# Tuning a minibinder against an Rrf2 family regulator

The starting design is a 65-residue, three-helix minibinder modelled against a bacterial Rrf2 family transcriptional regulator. Its first helix lies along a largely hydrophobic surface, its second meets aromatic side chains and the target's N-terminus, and its third faces a positively charged stretch. Every structure and binding outcome here is computed rather than measured.

Target sequence: MLSQGTGYAATALAFVAAAGGRPVLVREVADAADIPAPYLSKIIHALSKRGLVNTQRGIGGGVTLARPAGEITLMDLCEALADPVLQARCLLGTAECSDDRACPAHRFWKAQRGRMLEYLQTMTVADVAAFETRRQWKATARSAGNGNGDGSSTTNGHELS

Starting binder: SNHASVANYAVMYPYVMDLYRETGDEKIIELSKKSFMKEAKTEELKEVVEEVVRDAKEDYKEENQ

This is the structural model for those sequences.
């Protein structure tokens, strides 16, 4: 899974992308995305060092994308932030497991991780923005159309685990 | 919901959808869910895993109706 820092970076850049090229203040992004402003400043600095964002000082300044949102990948964010996901090994932590001797869960997890790394290389800031919109529509539809009268935030999880 | 979770959703959802489209097998989807749950170190991330699997299941059913 992606670190909290990478997750914040993706959300922050999706918000900057939505501003359509208008420079956005770090404080403005931090408030909108519910990210601690000092932490977001460190993230923005790291992204700027990798040429993913531009920062401008003074009146009318702020943060802009240095490339189109459709050209900034989640892999770019992982690399800029040195995300541990790039170095992660088998979840079970067994180096002696092989496909011939490994339990089904080990082999399944290895394949799952490999595909997730492929998605990091193709998923963009623009895609993250689209997923957030769709995810929010699904959440809203469930609350509106659930019809069971529960009304509780606990309806979503207990029976499935 | 937590905005930091959207990147994890964006990576996991296409994977679970591809598993549904490739296999159509709820047992394989349940294995994927369990693997994600073992990696999910916070309740927030566990909620994202639940959300992904639920959304993918709904979307797969709609594709096949």

Each trial mutates the parent sequence, meaning the best binder so far.

1. Binder A10, in the first helix, rests against target M123 and F131. Does A10W reduce binding to the target? Yes, predicted binding falls sharply. The variant has no reliable bound arrangement, probably because tryptophan's rigid double ring is too large for the space.

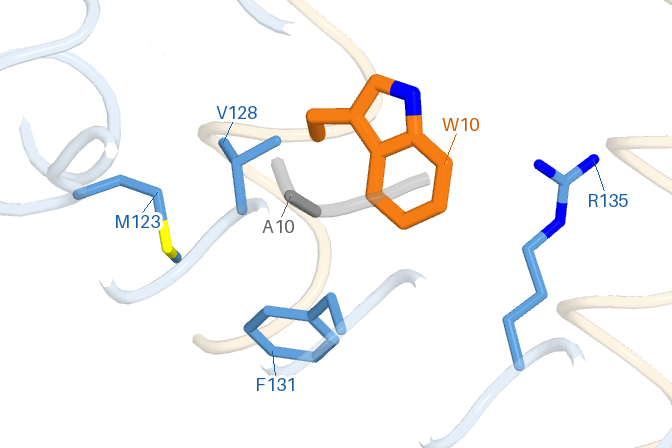
A10W overlaid on the parent's pose near target M123 and F131, with the old side chain gray, the new one orange and target residues blue. Each close-up shows one of several predicted models, with close polar atoms joined by dashes; some don't hold up in repeat predictions, and the text doesn't count them.

2. Binder H3 touches target T11 and A33, and its backbone hydrogen-bonds to T11. Does H3Y bring about stronger binding than the parent sequence has? No, predicted binding weakens. Tyrosine keeps both neighbours but loses the hydrogen bond, and binder A10 leaves target M123. The larger ring may nudge the helix out of place.

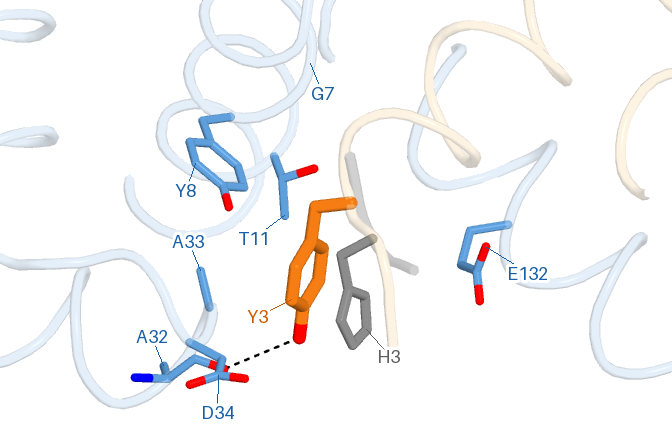
H3Y beside target Y8, T11 and A33.

3. In the second helix, binder S32 lies against target F108 and hydrogen-bonds to target Q112. Does S32Y weaken binding? Yes, the predicted loss is large. No dependable pose emerges, and a reasonable guess is that this close approach to the target leaves no room for an aromatic ring.

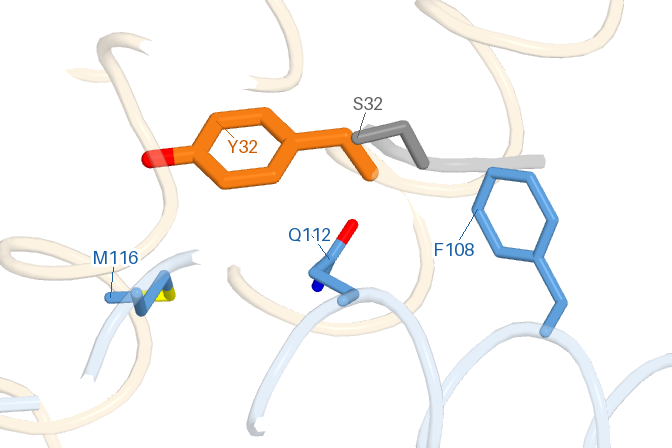
S32Y overlaid on the parent's pose, with target F108, Q112 and M116.

4. Binder H3 sits by target T11 and A33, while binder E39 touches target M1 and hydrogen-bonds to its backbone. Would H3L/E39D hurt the binder's grip? Yes, it is expected to weaken binding. Both positions keep their hydrogen bonds and leucine meets target Y8, A33 and I35, but binder A10 loses target M123. A small displacement may outweigh the added packing, though neither mutation can be blamed alone.

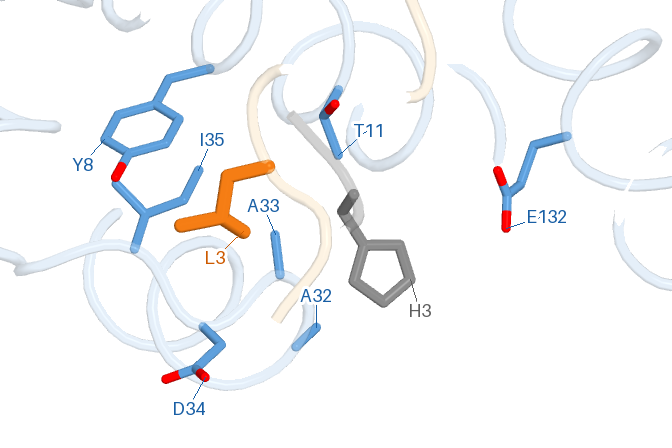
H3L among target Y8, T11, A33 and I35.

5. In the third helix, binder L45 touches target M1, and binder R54 lies against the similarly charged target R142. What does L45I/R54P do to the interaction? It loosens it greatly in the prediction, leaving the binder's placement uncertain. Proline removes the repulsion but tends to break helices, making it the likelier culprit, although isoleucine may contribute.

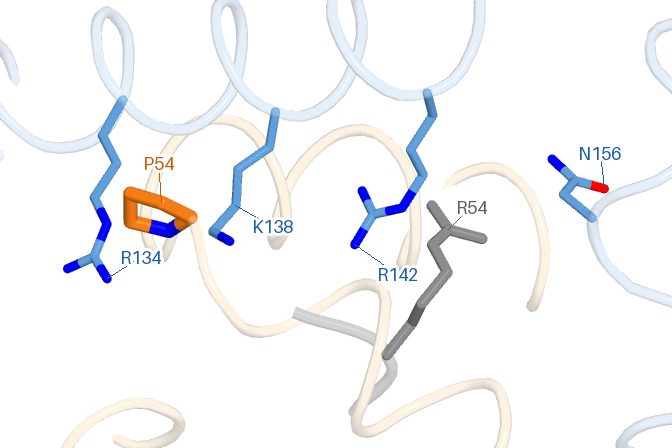
R54P overlaid on the parent's pose, near target R134, K138 and R142.

6. Binder S5 hydrogen-bonds to target R135, and binder I28 leans on target F108. Does S5W/I28W reduce binding? Yes, modelled binding drops. Binder W28 still meets target F108, but W5 trades the hydrogen bond for contact with target Q4, and binder A10 parts from target M123. The extra hydrophobic bulk apparently fails to repay those losses.

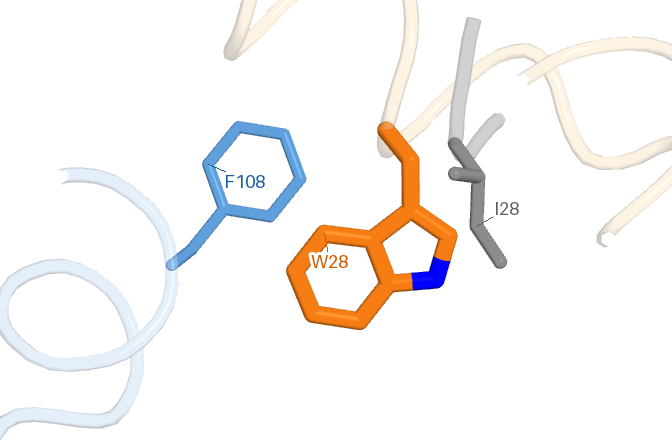
I28W next to target F108.

7. Binder N8, in the first helix, touches target L2 and hydrogen-bonds to its backbone. Does N8G give stronger binding than the parent sequence? No, predicted binding weakens, and the pose is too uncertain to read. Glycine has no side chain to hold the target's N-terminal segment, and its flexibility may also unsettle the helix.

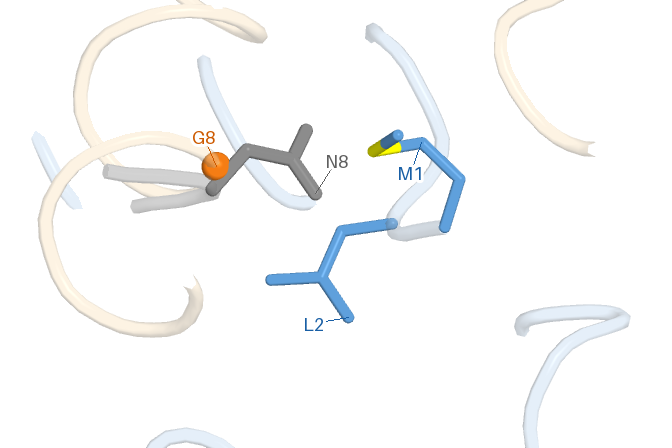
N8G beside target M1 and L2.

8. The parent sequence is still the starting design, with binder A10 against target M123 and F131. Does A10L weaken binding? No, it is predicted to strengthen it, and the mutation is carried forward. Leucine settles on target V128 and F131 as the pose shifts. Binder V6, A7 and N8 gain target F131, L74 and M1 respectively, while binder Y9 loses target R135 and binder Y13 loses target F131 and R134. Leucine seems to fill hydrophobic space that alanine leaves open and tryptophan overfills.

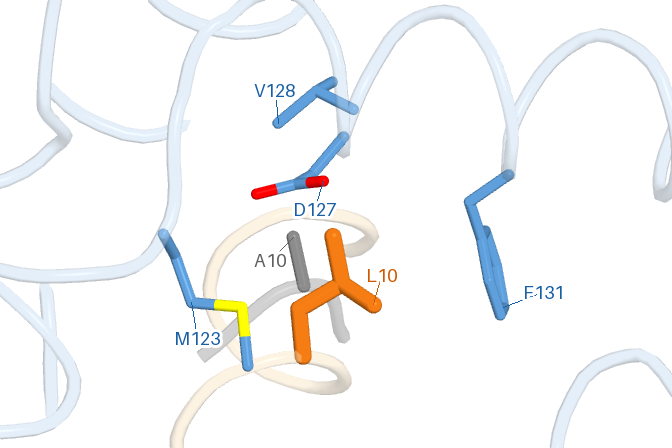
A10L with target M123, V128 and F131.

9. Binder L10 now rests on target V128 and F131, and binder S35 only grazes target L91. Would L10A/S35A hurt the binder's grip? Yes, predicted binding is much weaker. Binder A10 keeps only target F131, and A35 just brushes target L91 and Q112. Contacts with target R135 return, but the recent gains at binder V6, A7 and N8 vanish. Given trial 8, losing leucine probably explains at least part of the drop.

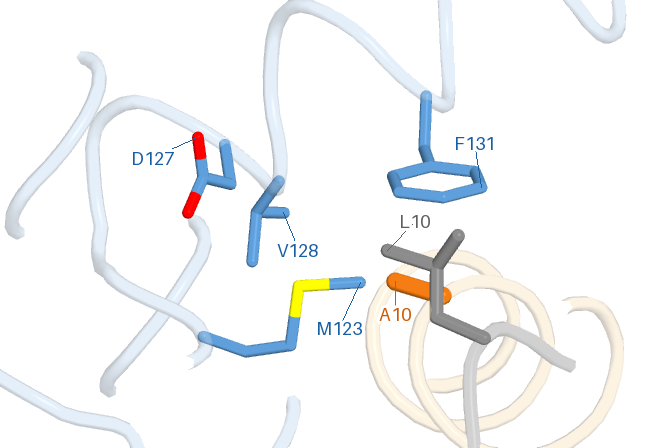
L10A with target M123, V128 and F131.

10. Binder A4, in the first helix, touches target Y8, and binder A40, in a loop, touches target M1. What does A4G/A40L do to the interaction? It is predicted to loosen it severely, with no trustworthy pose. Glycine may fray the helix, or leucine may crowd the target's N-terminus, and this pairing cannot separate the two.

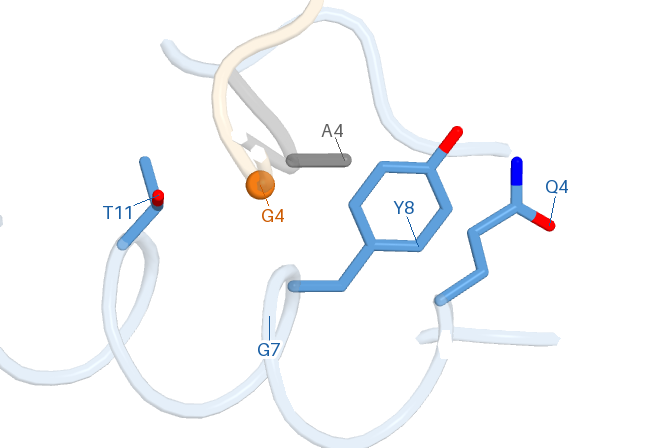
A4G near target Q4, G7, Y8 and T11.

11. Binder E39 ends the second helix, hydrogen-bonded to the backbone of target M1. Does E39M reduce binding? Yes, computed binding falls steeply. Methionine lies against target M1 and W109 but loses the hydrogen bond. Binder N8 also loses target M1, and binder L31 loses target W109. Greasy contact appears to be a poor substitute for a polar link to exposed backbone.

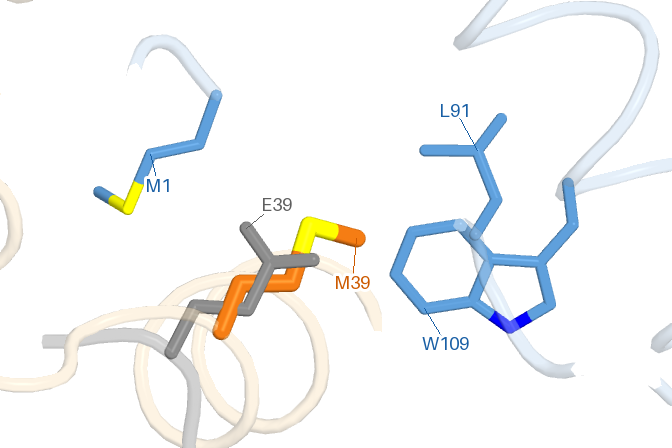
E39M among target M1, L91 and W109.

12. Binder E39 and L45 both touch target M1, with the glutamate supplying a hydrogen bond. Does E39L/L45F bring about stronger binding than the parent sequence has? No, predicted binding weakens greatly, and the binder cannot be placed with confidence. Leucine's side chain cannot make that bond, which may be damaging enough, and phenylalanine could add crowding.

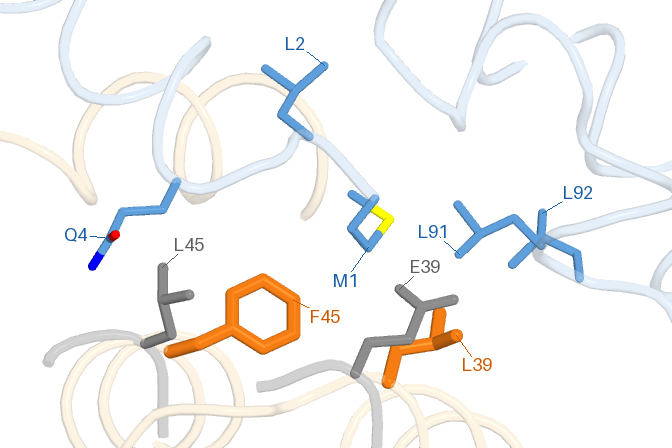
E39L/L45F around target M1, L2, L91 and L92.

13. Binder S35, in the second helix, makes only glancing contact with target L91. Does S35E weaken binding? Yes, by a wide margin in the prediction. Glutamate reaches target W109, while binder H3 gains contact with target T11 and a hydrogen bond to target E132. These gains do not explain the loss, though burying a charge among hydrophobic residues might.

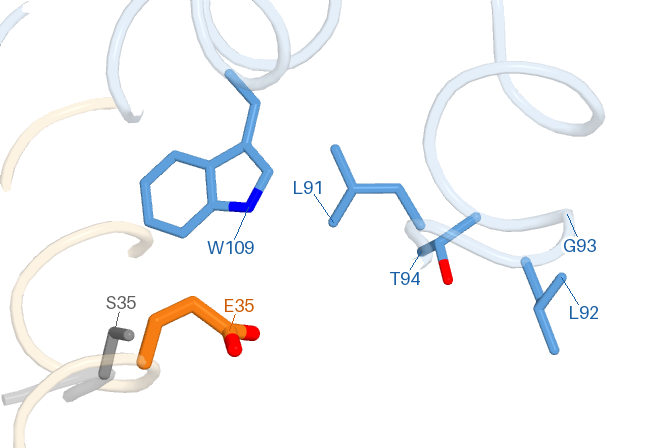
S35E beside target L91, L92 and W109.

14. Binder P14 sits within the first helix against target Y119, while binder E43, early in the third, has no lasting target contact. Would P14Q/E43P hurt the binder's grip? No, it is expected to improve it, and both mutations join the parent sequence. Binder Q14 touches target Y119 and M123, while P43 stays off the interface. Binder H3, V11 and L31 gain target T11, Y119 and F108 respectively, as binder N8, V11 and L19 lose target M1, L120 and F108. Proline generally suits the start of a helix better than the middle, so either change could help.

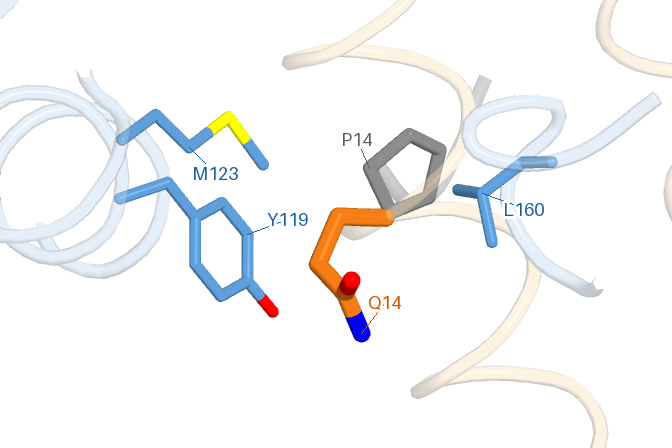
P14Q with target Y119 and M123.

15. In the second helix, binder I28 now only skims target F108, and binder K38 has no regular partner on the target. What does I28L/K38M do to the interaction? It tightens the modelled interaction, and both mutations are kept. Leucine rests on target F108, methionine reaches target L91, and binder V11 regains target L120. Better hydrophobic fit at both ends of the helix is a plausible reason, with each mutation's share unknown.

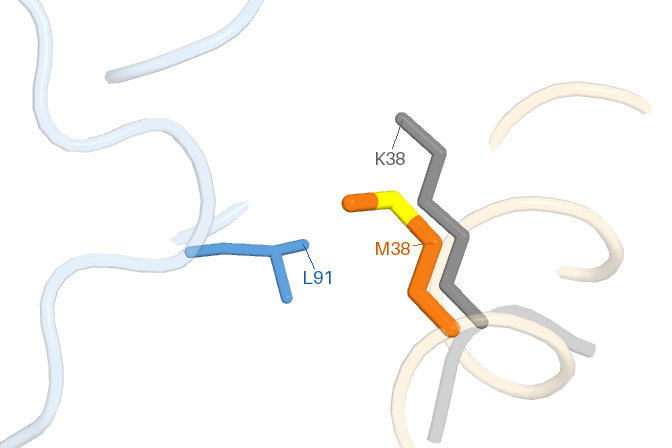
K38M next to target L91.

16. Binder H3 touches target T11 and A33, and binder S32 lies against target F108. Does H3N/S32A reduce binding? No, predicted binding holds, and the parent sequence stays as it is. Asparagine keeps the backbone hydrogen bond to target T11 and adds one to the backbone of target A33. Binder A32 still meets target F108, and binder A4 gains target Q4. Both replacements seem to preserve what matters locally.

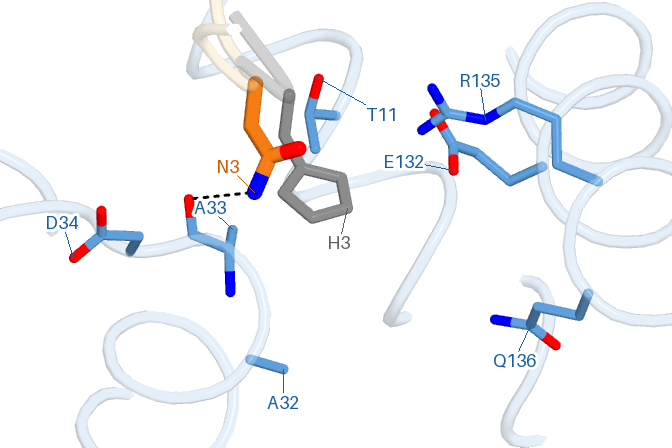
H3N near target T11, A32, A33 and D34.

17. Binder S32 touches target F108 but no longer has its original hydrogen bond to target Q112. Does S32A alone bring about stronger binding? No, predicted binding roughly matches that of the parent sequence, which is retained. Alanine keeps the same contact, suggesting that small size matters more here than the hydroxyl does.

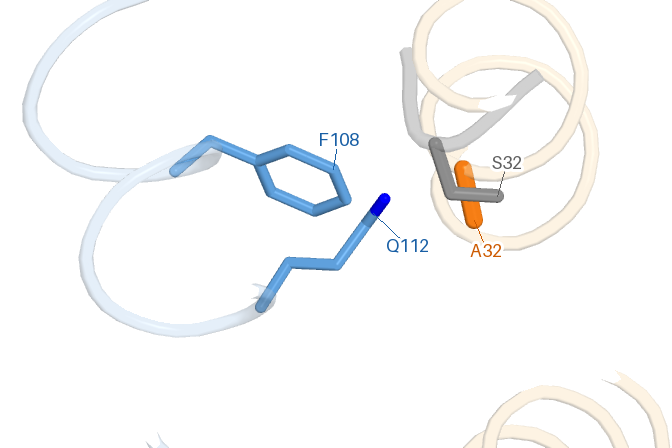
S32A beside target F108 and Q112.

18. Binder H3 lies by target T11 and A33, and binder D55, in the third helix, touches target H158. Does H3N/D55E weaken binding? No, predicted binding looks about the same, and neither mutation is adopted. Binder N3 keeps the backbone hydrogen bond to target T11, while E55 sits near the like charge of target E159. Binder A4 gains target Q4, and binder V11 loses target L120. These changes may be minor, or they may cancel.

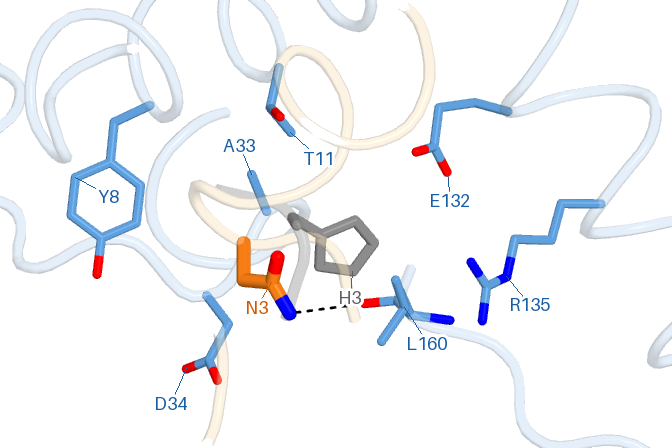
H3N with target Y8, T11, A33 and E132.

The best design overall comes from trial 15 and carries A10L/P14Q/I28L/K38M/E43P. It is predicted to bind far better than the starting design, and its interface is modelled with confidence.

Final binder: SNHASVANYLVMYQYVMDLYRETGDEKLIELSKKSFMMEAKTPELKEVVEEVVRDAKEDYKEENQ

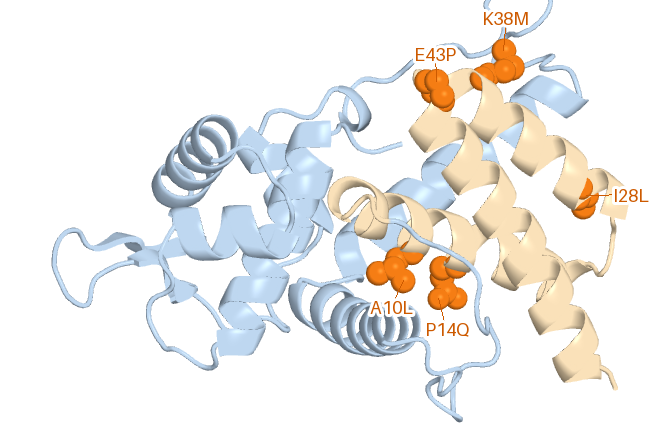
The final complex, with the target pale blue, the binder pale orange and side chains that differ from the start as orange spheres.

So what does this target want from a binder? The predictions favor a first helix with a closely fitted hydrophobic face. Binder V6 and L10 cover target V128 and F131, while binder V11, Q14 and Y15 gather around target Y119 and its neighbours M116 and M123. Position 10 does better with leucine than with alanine or tryptophan. On the second helix, binder L28 and M38, favored as a pair, reach target F108 and L91, and position 32 suits a small residue such as serine or alanine.

The predictions also favor keeping the polar anchors: binder N8 and E39 bonded to the backbone of target L2 and M1, and the backbone of binder position 3, as histidine or asparagine, bonded to target T11. They argue against large aromatics at binder positions 3, 10 and 32, glutamate at 35, and hydrophobic replacements at 39. Glycine in the first helix and proline in mid-helix also look worth avoiding, although much of that evidence comes from paired mutations.